The target is a DUF3291 domain-containing protein from Ponticaulis.

Target sequence: MPDYHLAQINIAKFRKSRAHPDNRDFYAAIESVHKAADEHAGFVWRWTEDDMPVAIRQFRNPKITINMTVWESLEALGAFAYRQSNHKTVFARKDDWFEPLPVSVALWWVPAGHLPSIEEGKERLDYLETHGPSERAFTFKERFPAPVSVQR

Starting minibinder sequence: MLNIKDLSEDPEAAIEELMEKGFNNKKSIEKYLIRRADEAEEQIYNIVEKSDESGEESDELEDEIDDQLEELFESIMFLRRLLEELRKR

This is the structural model for those sequences.
């Protein structure tokens, strides 16, 4: 029974309005990717767009789309990510729909049972951009272990 | 002249209403809907920028801003559904 779960946020910025027909194939494909993640061993939780006004205020941009999830472990998230890279339809075409961003993915540990807010996720992206990978916010390329149980 | 909020909530019916209002082909409707989505996004940018300049922080102001953002976001998502319905034709 792990004391910590792994939180993940990834963002992307549409090149055109999110309603634009050029984005059709993204919307058609992303539903199955989210369903596969939600059914994957070790998946815990997904942020929903019920908080979209908060997300717009935090990111200050209606073209930003957000995916935020919690997983039982980094290994579980990594296994899902590896499977997706081998089946790669959405990720191969991301440049068709999205502008590049300097930092688009952040990983961090949360106490088991904690579900992060959009404000928390935005802060972790900002911290990663400012300071680079660390125990507070990191990347798949440079990983950090879960905190020991004496932390809060 | 035409207010998106006055269209049917059913995308198929809304497209037919646009055709009755004088849009004469699929391409003209598509351009109109895209323009309205761009305008809604511009309004969101203006709201966010304006709220920063006011410097005021209250639960009532945040609720009013969030209501405006929600309405605009819902409009954009409705426009996306219309564009998807239009493509089926």
């Amino acid at each position: 029974m792990p004391d910590y779960h792994l939180a993940q946020i990834n963002i992307a910025k549409f090149r055109k309005s999110r309603a634009h027909p050029d984005n059709r194939d993204f919307y058609a494909a992303i539903e199955s990717v989210h369903k596969a993640a939600d059914e994957h061993a070790g998946f815990v939780w997904r942020w929903t767009e019920d908080d979209m006004p908060v997300a717009i205020r935090q990111f200050r941009n209606p073209k930003i789309t957000i995916n935020m999830t919690v997983w039982e472990s980094l290994e579980a998230l990594g296994a899902f990510a590896y499977r997706q890279s081998n089946h790669k339809t959405v990720f191969a075409r991301k440049d068709d729909w999205f502008e590049p961003l300097p930092v688009s993915v952040a990983l961090w540990w949360v106490p088991a049972g904690h579900l992060p807010s959009i404000e928390e996720g935005k802060e972790r992206l900002d911290y990663l951009e400012t300071h680079g990978p660390s125990e507070r916010a990191f990347t798949f390329k440079e990983r950090f272990p879960a905190p020991v149980s004496v932390q809060r | 002249m035409l207010n998106i909020k006055d269209l049917s909530e059913d995308p198929e019916a809304a497209i037919e209403e646009l055709m009755e209002k004088g849009f004469n082909n699929k391409k003209s409707i598509e351009k109109y809907l895209i323009r309205r989505a761009d305008e809604a996004e511009e309004q969101i940018y203006n709201i966010v920028e304006k709220s920063d300049e006011s410097g005021e922080e209250s639960d009532e102001l945040e609720d009013e801003i969030d209501d405006q953002l929600e309405e605009l976001f819902e409009s954009i998502m409705f426009l996306r559904r219309l564009l998807e319905e239009l493509r089926k034709r």

All structures and binding outcomes described here are computed predictions, not measurements.

How does the starting binder respond to Ala37→Tyr + Glu41→Asp + Tyr45→Phe, all in its second helix?

Result: This variant is predicted to bind far worse and cannot be placed reliably on the target, so the starting design remains the baseline. There, Glu41 forms a salt bridge with target Lys63, and Tyr45 hydrogen-bonds to target Asn61. Removing the tyrosine hydroxyl or crowding position 37 may hurt, but the effects cannot be separated.

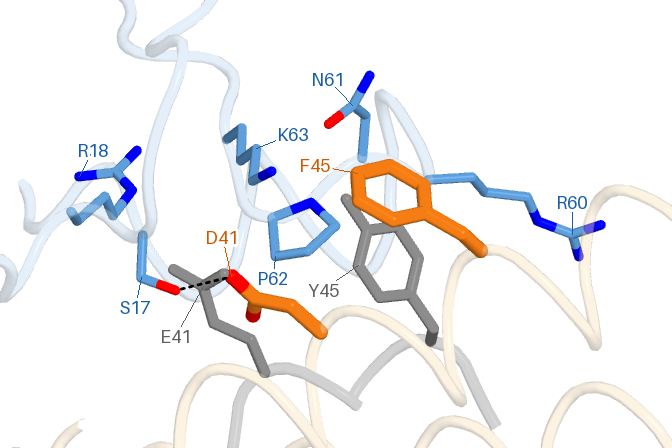
Glu41→Asp and Tyr45→Phe near target Asn61, Pro62 and Lys63, with old side chains gray, new ones orange and target residues blue. Only one of the repeated predictions is pictured each time, with dashes for its possible hydrogen bonds; the discussion ignores those that don't recur across predictions.

What does Leu69→Ile + Phe73→Tyr + Arg80→Lys do in the binder's third helix?

Result: It is predicted to bind better and becomes the baseline. Each new side chain keeps the old one's target partners: Pro53, Ile56 and Arg57 for Ile69; Arg18, Met52 and Ile56 for Tyr73; Ala19 and Tyr27 for Lys80. Binder Asp66 also gains contact with target Val54. These conservative substitutions may refine the fit, though none can be credited alone.

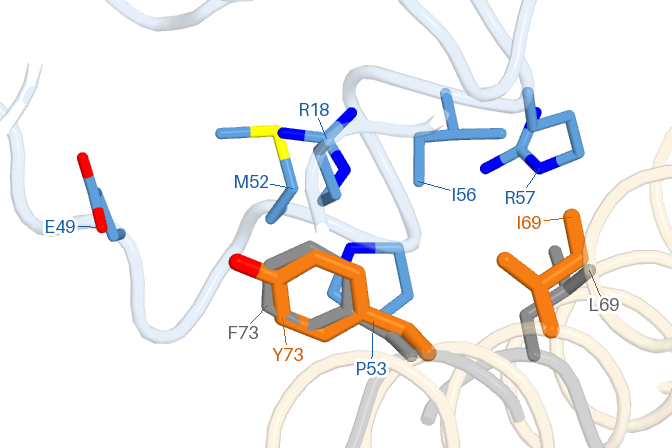
Phe73→Tyr and Leu69→Ile beside target Arg18, Met52, Pro53, Ile56 and Arg57.

What follows from Glu30→Leu + Lys80→Asn + Arg87→Gln, which removes three charges from the binder?

Result: Predicted binding is far worse, and the baseline stands. Leu30 rests against target Pro21, which the glutamate only grazed, and Gln87 stays against target Arg24 without the former like-charge pairing. Asn80 keeps target Ala19 but no longer reaches target Tyr27. These modest shifts do not explain so large a drop.

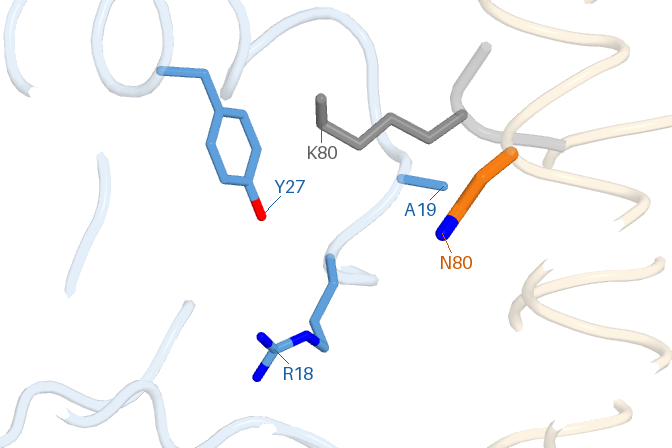
Lys80→Asn with target Arg18, Ala19 and Tyr27.

How does Asn24→Ser + Val48→Leu + Ser51→Leu + Glu62→Tyr fare, spread over a binder loop and the second and third helices?

Result: The variant is predicted to bind better, and all four substitutions enter the baseline. Leu48 keeps target Arg60 and adds target Arg57, which Leu51 also meets where serine had no steady partner. Tyr62 lies against the same arginine, giving up the glutamate's salt bridge. Ser24, like the asparagine, makes no lasting contact. Arginine has a hydrocarbon stem and a flat charged head, so surrounding it with leucines and a ring plausibly helps.

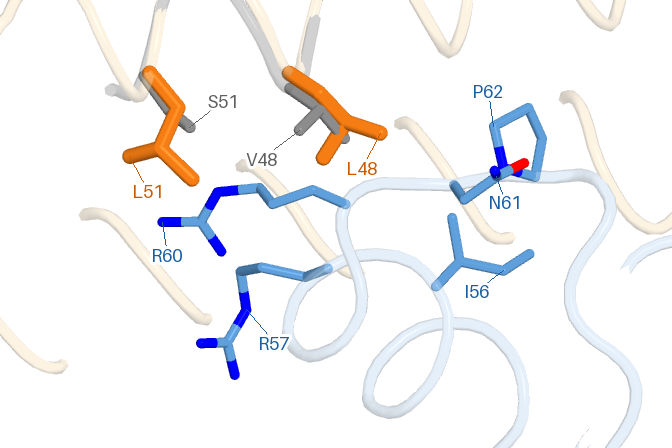
Val48→Leu and Ser51→Leu near target Arg57 and Arg60.

What happens with Ala37→Asp + Ile44→Val + Leu51→Glu + Ile69→Val, which gives the binder two more acids and trims two isoleucines?

Result: It is predicted to bind worse and is set aside. Asp37 gains a hydrogen bond to target Ser17, and Glu51 trades nonpolar contact for salt bridges with target Arg57 and Arg60. Val44 still meets target Pro62, but Val69 loses target Ile56 and Arg57. The new polar bonds, which compete with water, may not repay the lost packing.

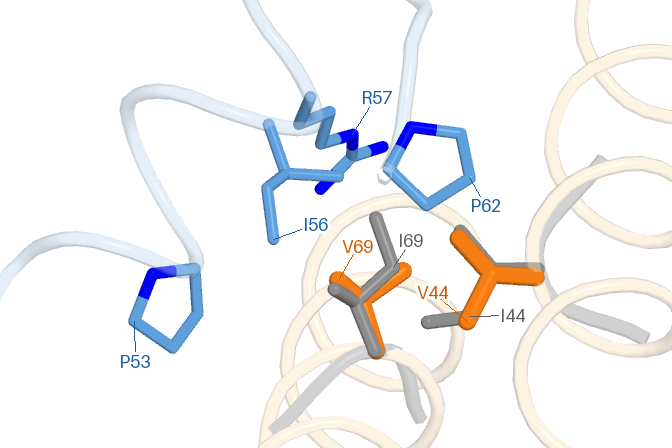
Ile69→Val and Ile44→Val with target Pro53, Ile56, Arg57 and Pro62.

Where does Ile34→Leu + Asp38→Asn + Leu48→Arg + Tyr62→Ile take the binder?

Result: Binding is predicted to be far worse, leaving the baseline in place. Arg48 puts a positive charge near target Arg60, which probably repels it. The cluster around target Arg57 also unravels: binder positions 48 and 51 lose it, and Ile62 only brushes it. Elsewhere, Leu34 keeps target His20 but loses Pro21, while position 38 stays marginal.

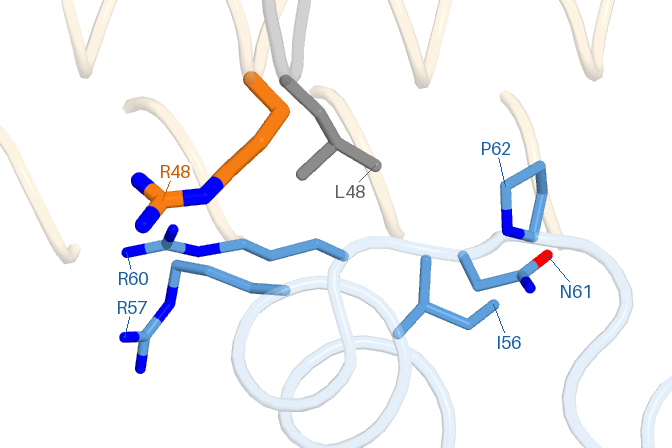
Leu48→Arg beside target Arg57 and Arg60.

What is the effect of Ser28→Asp + Glu84→Asp + Glu85→Ala, in the binder's second and third helices?

Result: The variant is predicted to bind about the same and is not carried forward. None of the original residues touches the target steadily. Asp84 acquires a salt bridge with target Arg24, while binder Asp52 loses some contact with target Arg60. An added ion pair evidently need not improve a design.

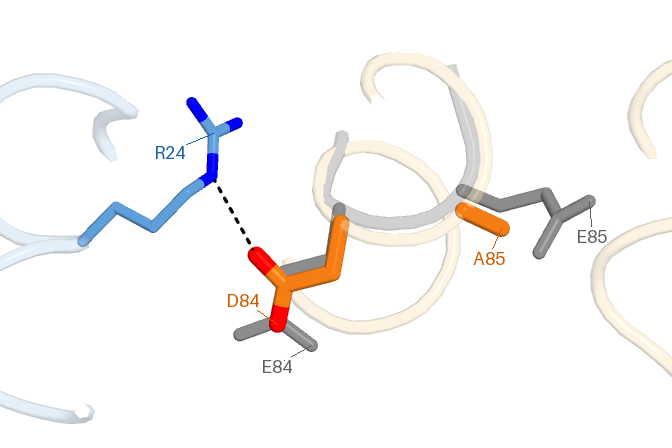
Glu84→Asp and Glu85→Ala with target Arg24.

How does the binder do with Glu30→Ile + Ala37→Glu + Leu51→Phe + Leu83→Ile?

Result: The prediction is for worse binding, so the baseline holds. Where alanine hardly reached, Glu37 hydrogen-bonds to target Ser17 and the backbone of Arg18, Ala19 and His20. Phe51 keeps target Arg57 and adds Arg60, and position 30 stays peripheral. However, Ile83 draws back from target Ala19 and Pro21, and binder Met77 loses target Arg18. Those losses, or the cost of stripping water from the glutamate, may outweigh the gains.

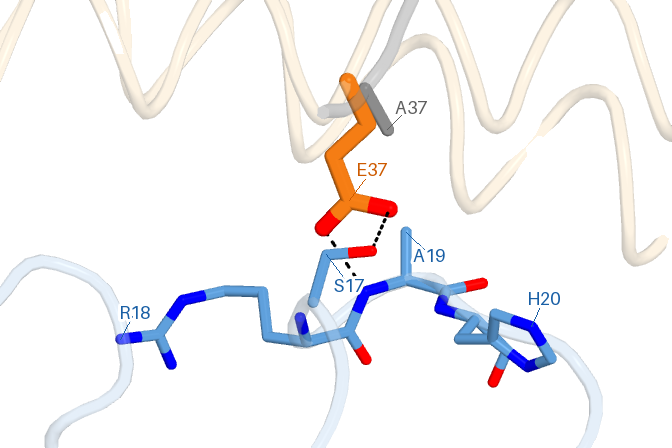
Ala37→Glu alongside target Ser17, Arg18, Ala19 and His20.

What comes of Glu9→Lys + Asp38→Glu + Glu70→Lys, which reverses two binder charges?

Result: Predicted binding is essentially unchanged, and the baseline is kept. Loop position 9 has no steady partner, Glu38 still only skims target Ser17, and Lys70 leans on target Pro53 as the glutamate did, suggesting that this contact is indifferent to charge. Binder Glu41 exchanges its salt bridge with target Lys63 for hydrogen bonds to target Ser17 and the Arg18 backbone.

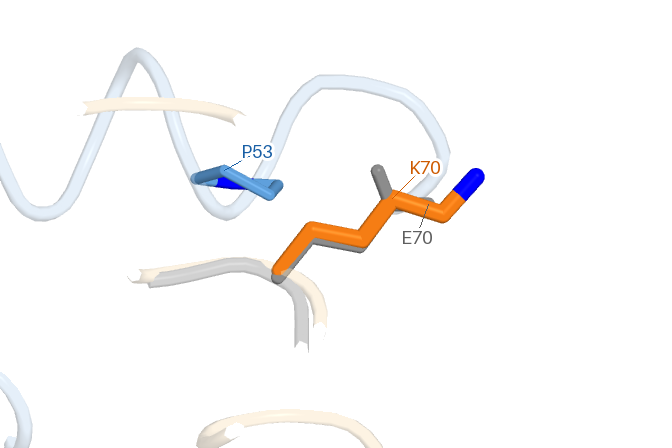
Glu70→Lys next to target Pro53.

And if the binder carries Asp38→Asn + Glu70→Lys + Arg87→Lys?

Result: This too is predicted to bind about as well as the baseline, which stays. Positions 38 and 70 keep their contacts, and Lys87 preserves a positive charge against target Arg24, although the close like-charge approach disappears. Asn38 is tolerated here, so it probably did not drive the earlier drop in the Arg48 variant.

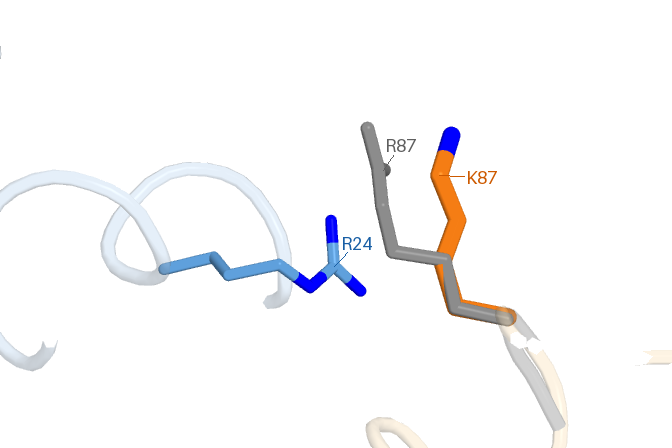
Arg87→Lys next to target Arg24.

What about Ala37→Gly + Glu41→Asp + Lys80→Ala + Leu83→Phe, which shrinks three binder residues and enlarges one?

Result: Little changes in predicted binding, and the baseline is retained. Gly37 remains marginal, and Phe83 covers target Ala19 and Pro21 as leucine did. Asp41 keeps target Ser17 and Pro62 but loses Lys63, and Ala80 loses target Tyr27. Neither lost contact seems essential, though a new salt bridge from binder Glu84 to target Arg24 may compensate. For the first variant, this shifts suspicion toward binder Tyr37 or Phe45.

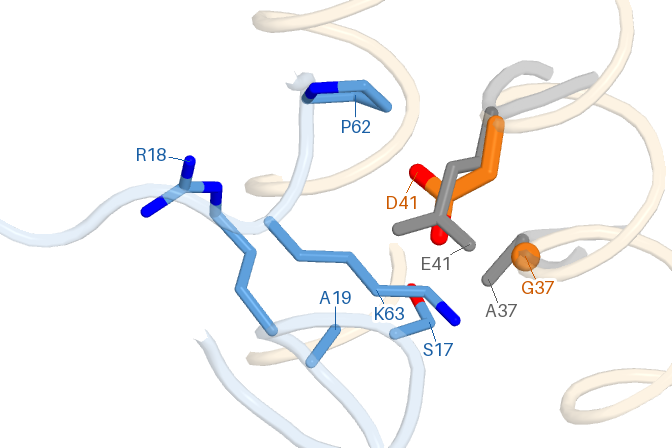
Glu41→Asp and Ala37→Gly with target Ser17, Ala19, Pro62 and Lys63.

How does Ile44→Tyr + Leu51→Trp + Tyr73→Glu, redistributing the binder's aromatic rings, play out?

Result: It is predicted to bind far worse, with no dependable bound arrangement, and is dropped. In the baseline, Ile44 touches target Pro62, Leu51 touches target Arg57, and Tyr73 lies across target Arg18, Met52 and Ile56. A carboxylate probably suits that partly hydrophobic patch poorly, and the two new rings may be too bulky.

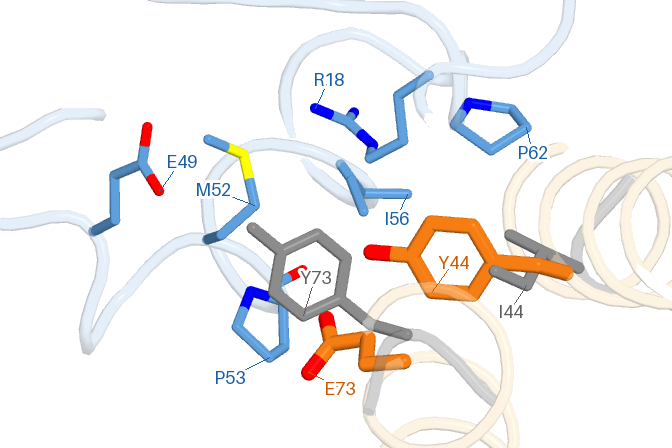
Tyr73→Glu and Ile44→Tyr, laid onto the baseline's pose, with target Arg18, Met52, Ile56 and Pro62.

What does the binder make of Asp38→Gln + Glu41→Arg + Glu70→Asp + Arg87→Lys?

Result: Far worse binding is predicted, and the baseline stays. The complex is too uncertain to read new contacts from. Arg41 is a reasonable suspect, since it puts a positive charge where glutamate paired with target Lys63. Lys87 and other changes at position 38 are tolerated in earlier variants, but shortening Glu70 against target Pro53 could contribute.

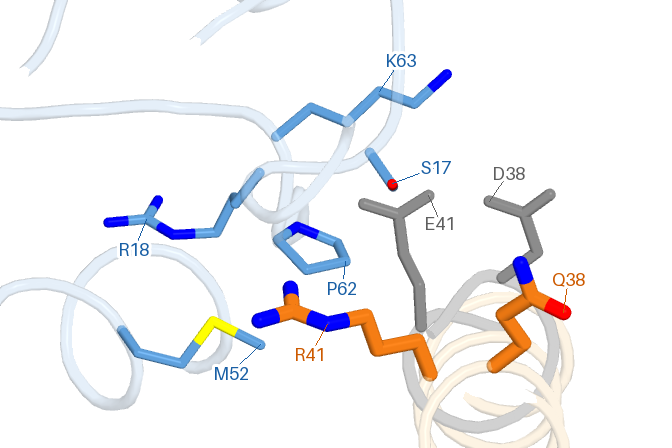
Glu41→Arg and Asp38→Gln near target Ser17, Arg18, Pro62 and Lys63.

How does Glu41→Met + Tyr45→Trp + Leu48→Lys + Ile65→Val, mostly in the binder's second helix, compare?

Result: This variant is predicted to bind far worse, finds no convincing placement and is discarded. Met41 cannot form the salt bridge to target Lys63, Trp45 replaces the tyrosine fitted against target Asn61 and Pro62, and Lys48 brings positive charge where leucine met target Arg57 and Arg60. Val65 shortens another neighbor of target Arg57. Any of these could matter.

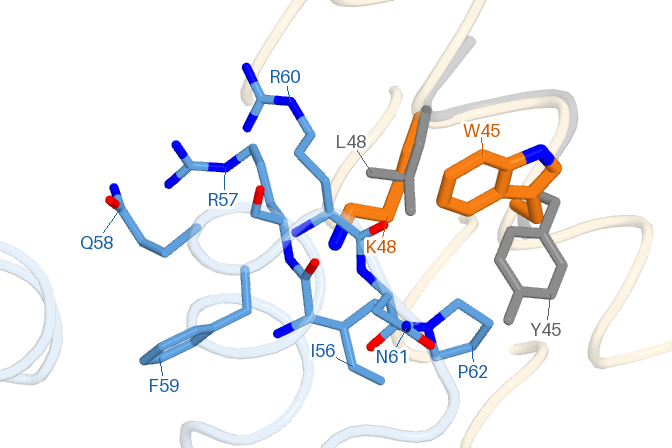
Tyr45→Trp and Leu48→Lys, laid onto the baseline's pose, with target Arg57, Arg60, Asn61 and Pro62.

What happens when the binder takes Glu30→Ser + Tyr45→Trp + Leu51→Phe + Glu70→Asp?

Result: It is predicted to bind far worse than the baseline, again without a trustworthy complex. Every variant replacing Tyr45 fares this way, hinting that its hydrogen bond to target Asn61 and its fit against Pro62 matter. Yet both variants with Asp70, at the position facing target Pro53, do too, and neither substitution is tested alone.

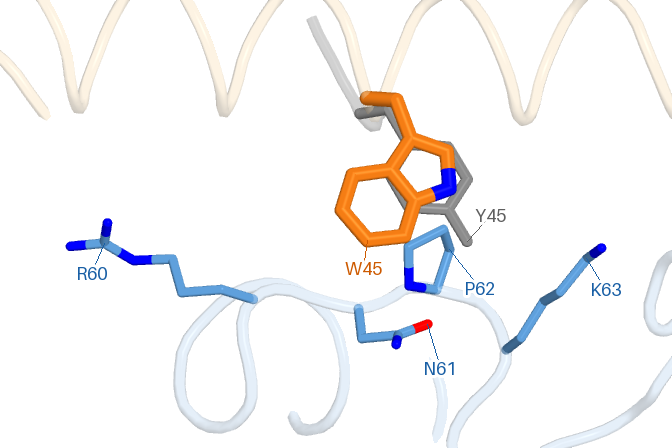
Tyr45→Trp with target Arg60, Asn61, Pro62 and Lys63.

The best design overall, predicted to bind better than the start and with a confidently modelled interface, carries Asn24→Ser + Val48→Leu + Ser51→Leu + Glu62→Tyr + Leu69→Ile + Phe73→Tyr + Arg80→Lys.

Final sequence: MLNIKDLSEDPEAAIEELMEKGFSNKKSIEKYLIRRADEAEEQIYNILEKLDESGEESDELYDEIDDQIEELYESIMFLKRLLEELRKR

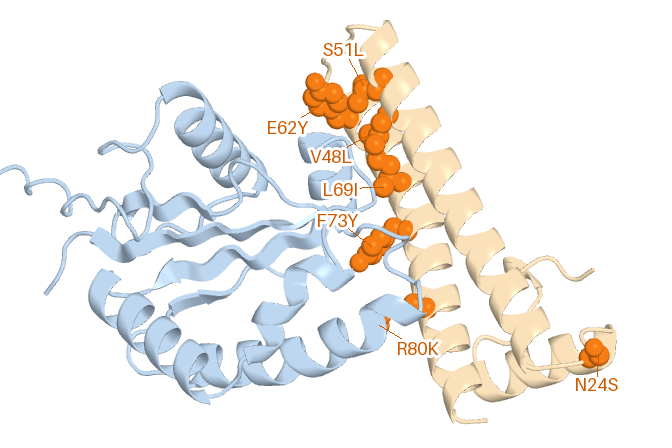
The whole final complex, with the target pale blue, the binder pale orange and side chains that differ from the start as orange spheres.

Against this target, the predictions favor two binder helices that surround target Arg57 with uncharged bulk from Leu48, Leu51, Tyr62 and Ile65, while binder Asp52 and Asp66 supply salt bridges to target Arg60 and Arg57 respectively. They favor a full-sized aliphatic residue at binder position 69 and an aromatic at 73 over target Met52, Pro53 and Ile56. Along target Asn61 to Lys63, the preferred binder residues are an acid at 41, isoleucine at 44 and tyrosine at 45. Near target Pro21, they are isoleucine at 34 and leucine or phenylalanine at 83.

Because the substitutions come in groups, the cautions are inferences. The predictions argue against positive charge at binder positions 41 and 48, an acid at 73, replacing Tyr45, shortening 69 or 70, enlarging 37, and giving up nonpolar packing to gain polar bonds.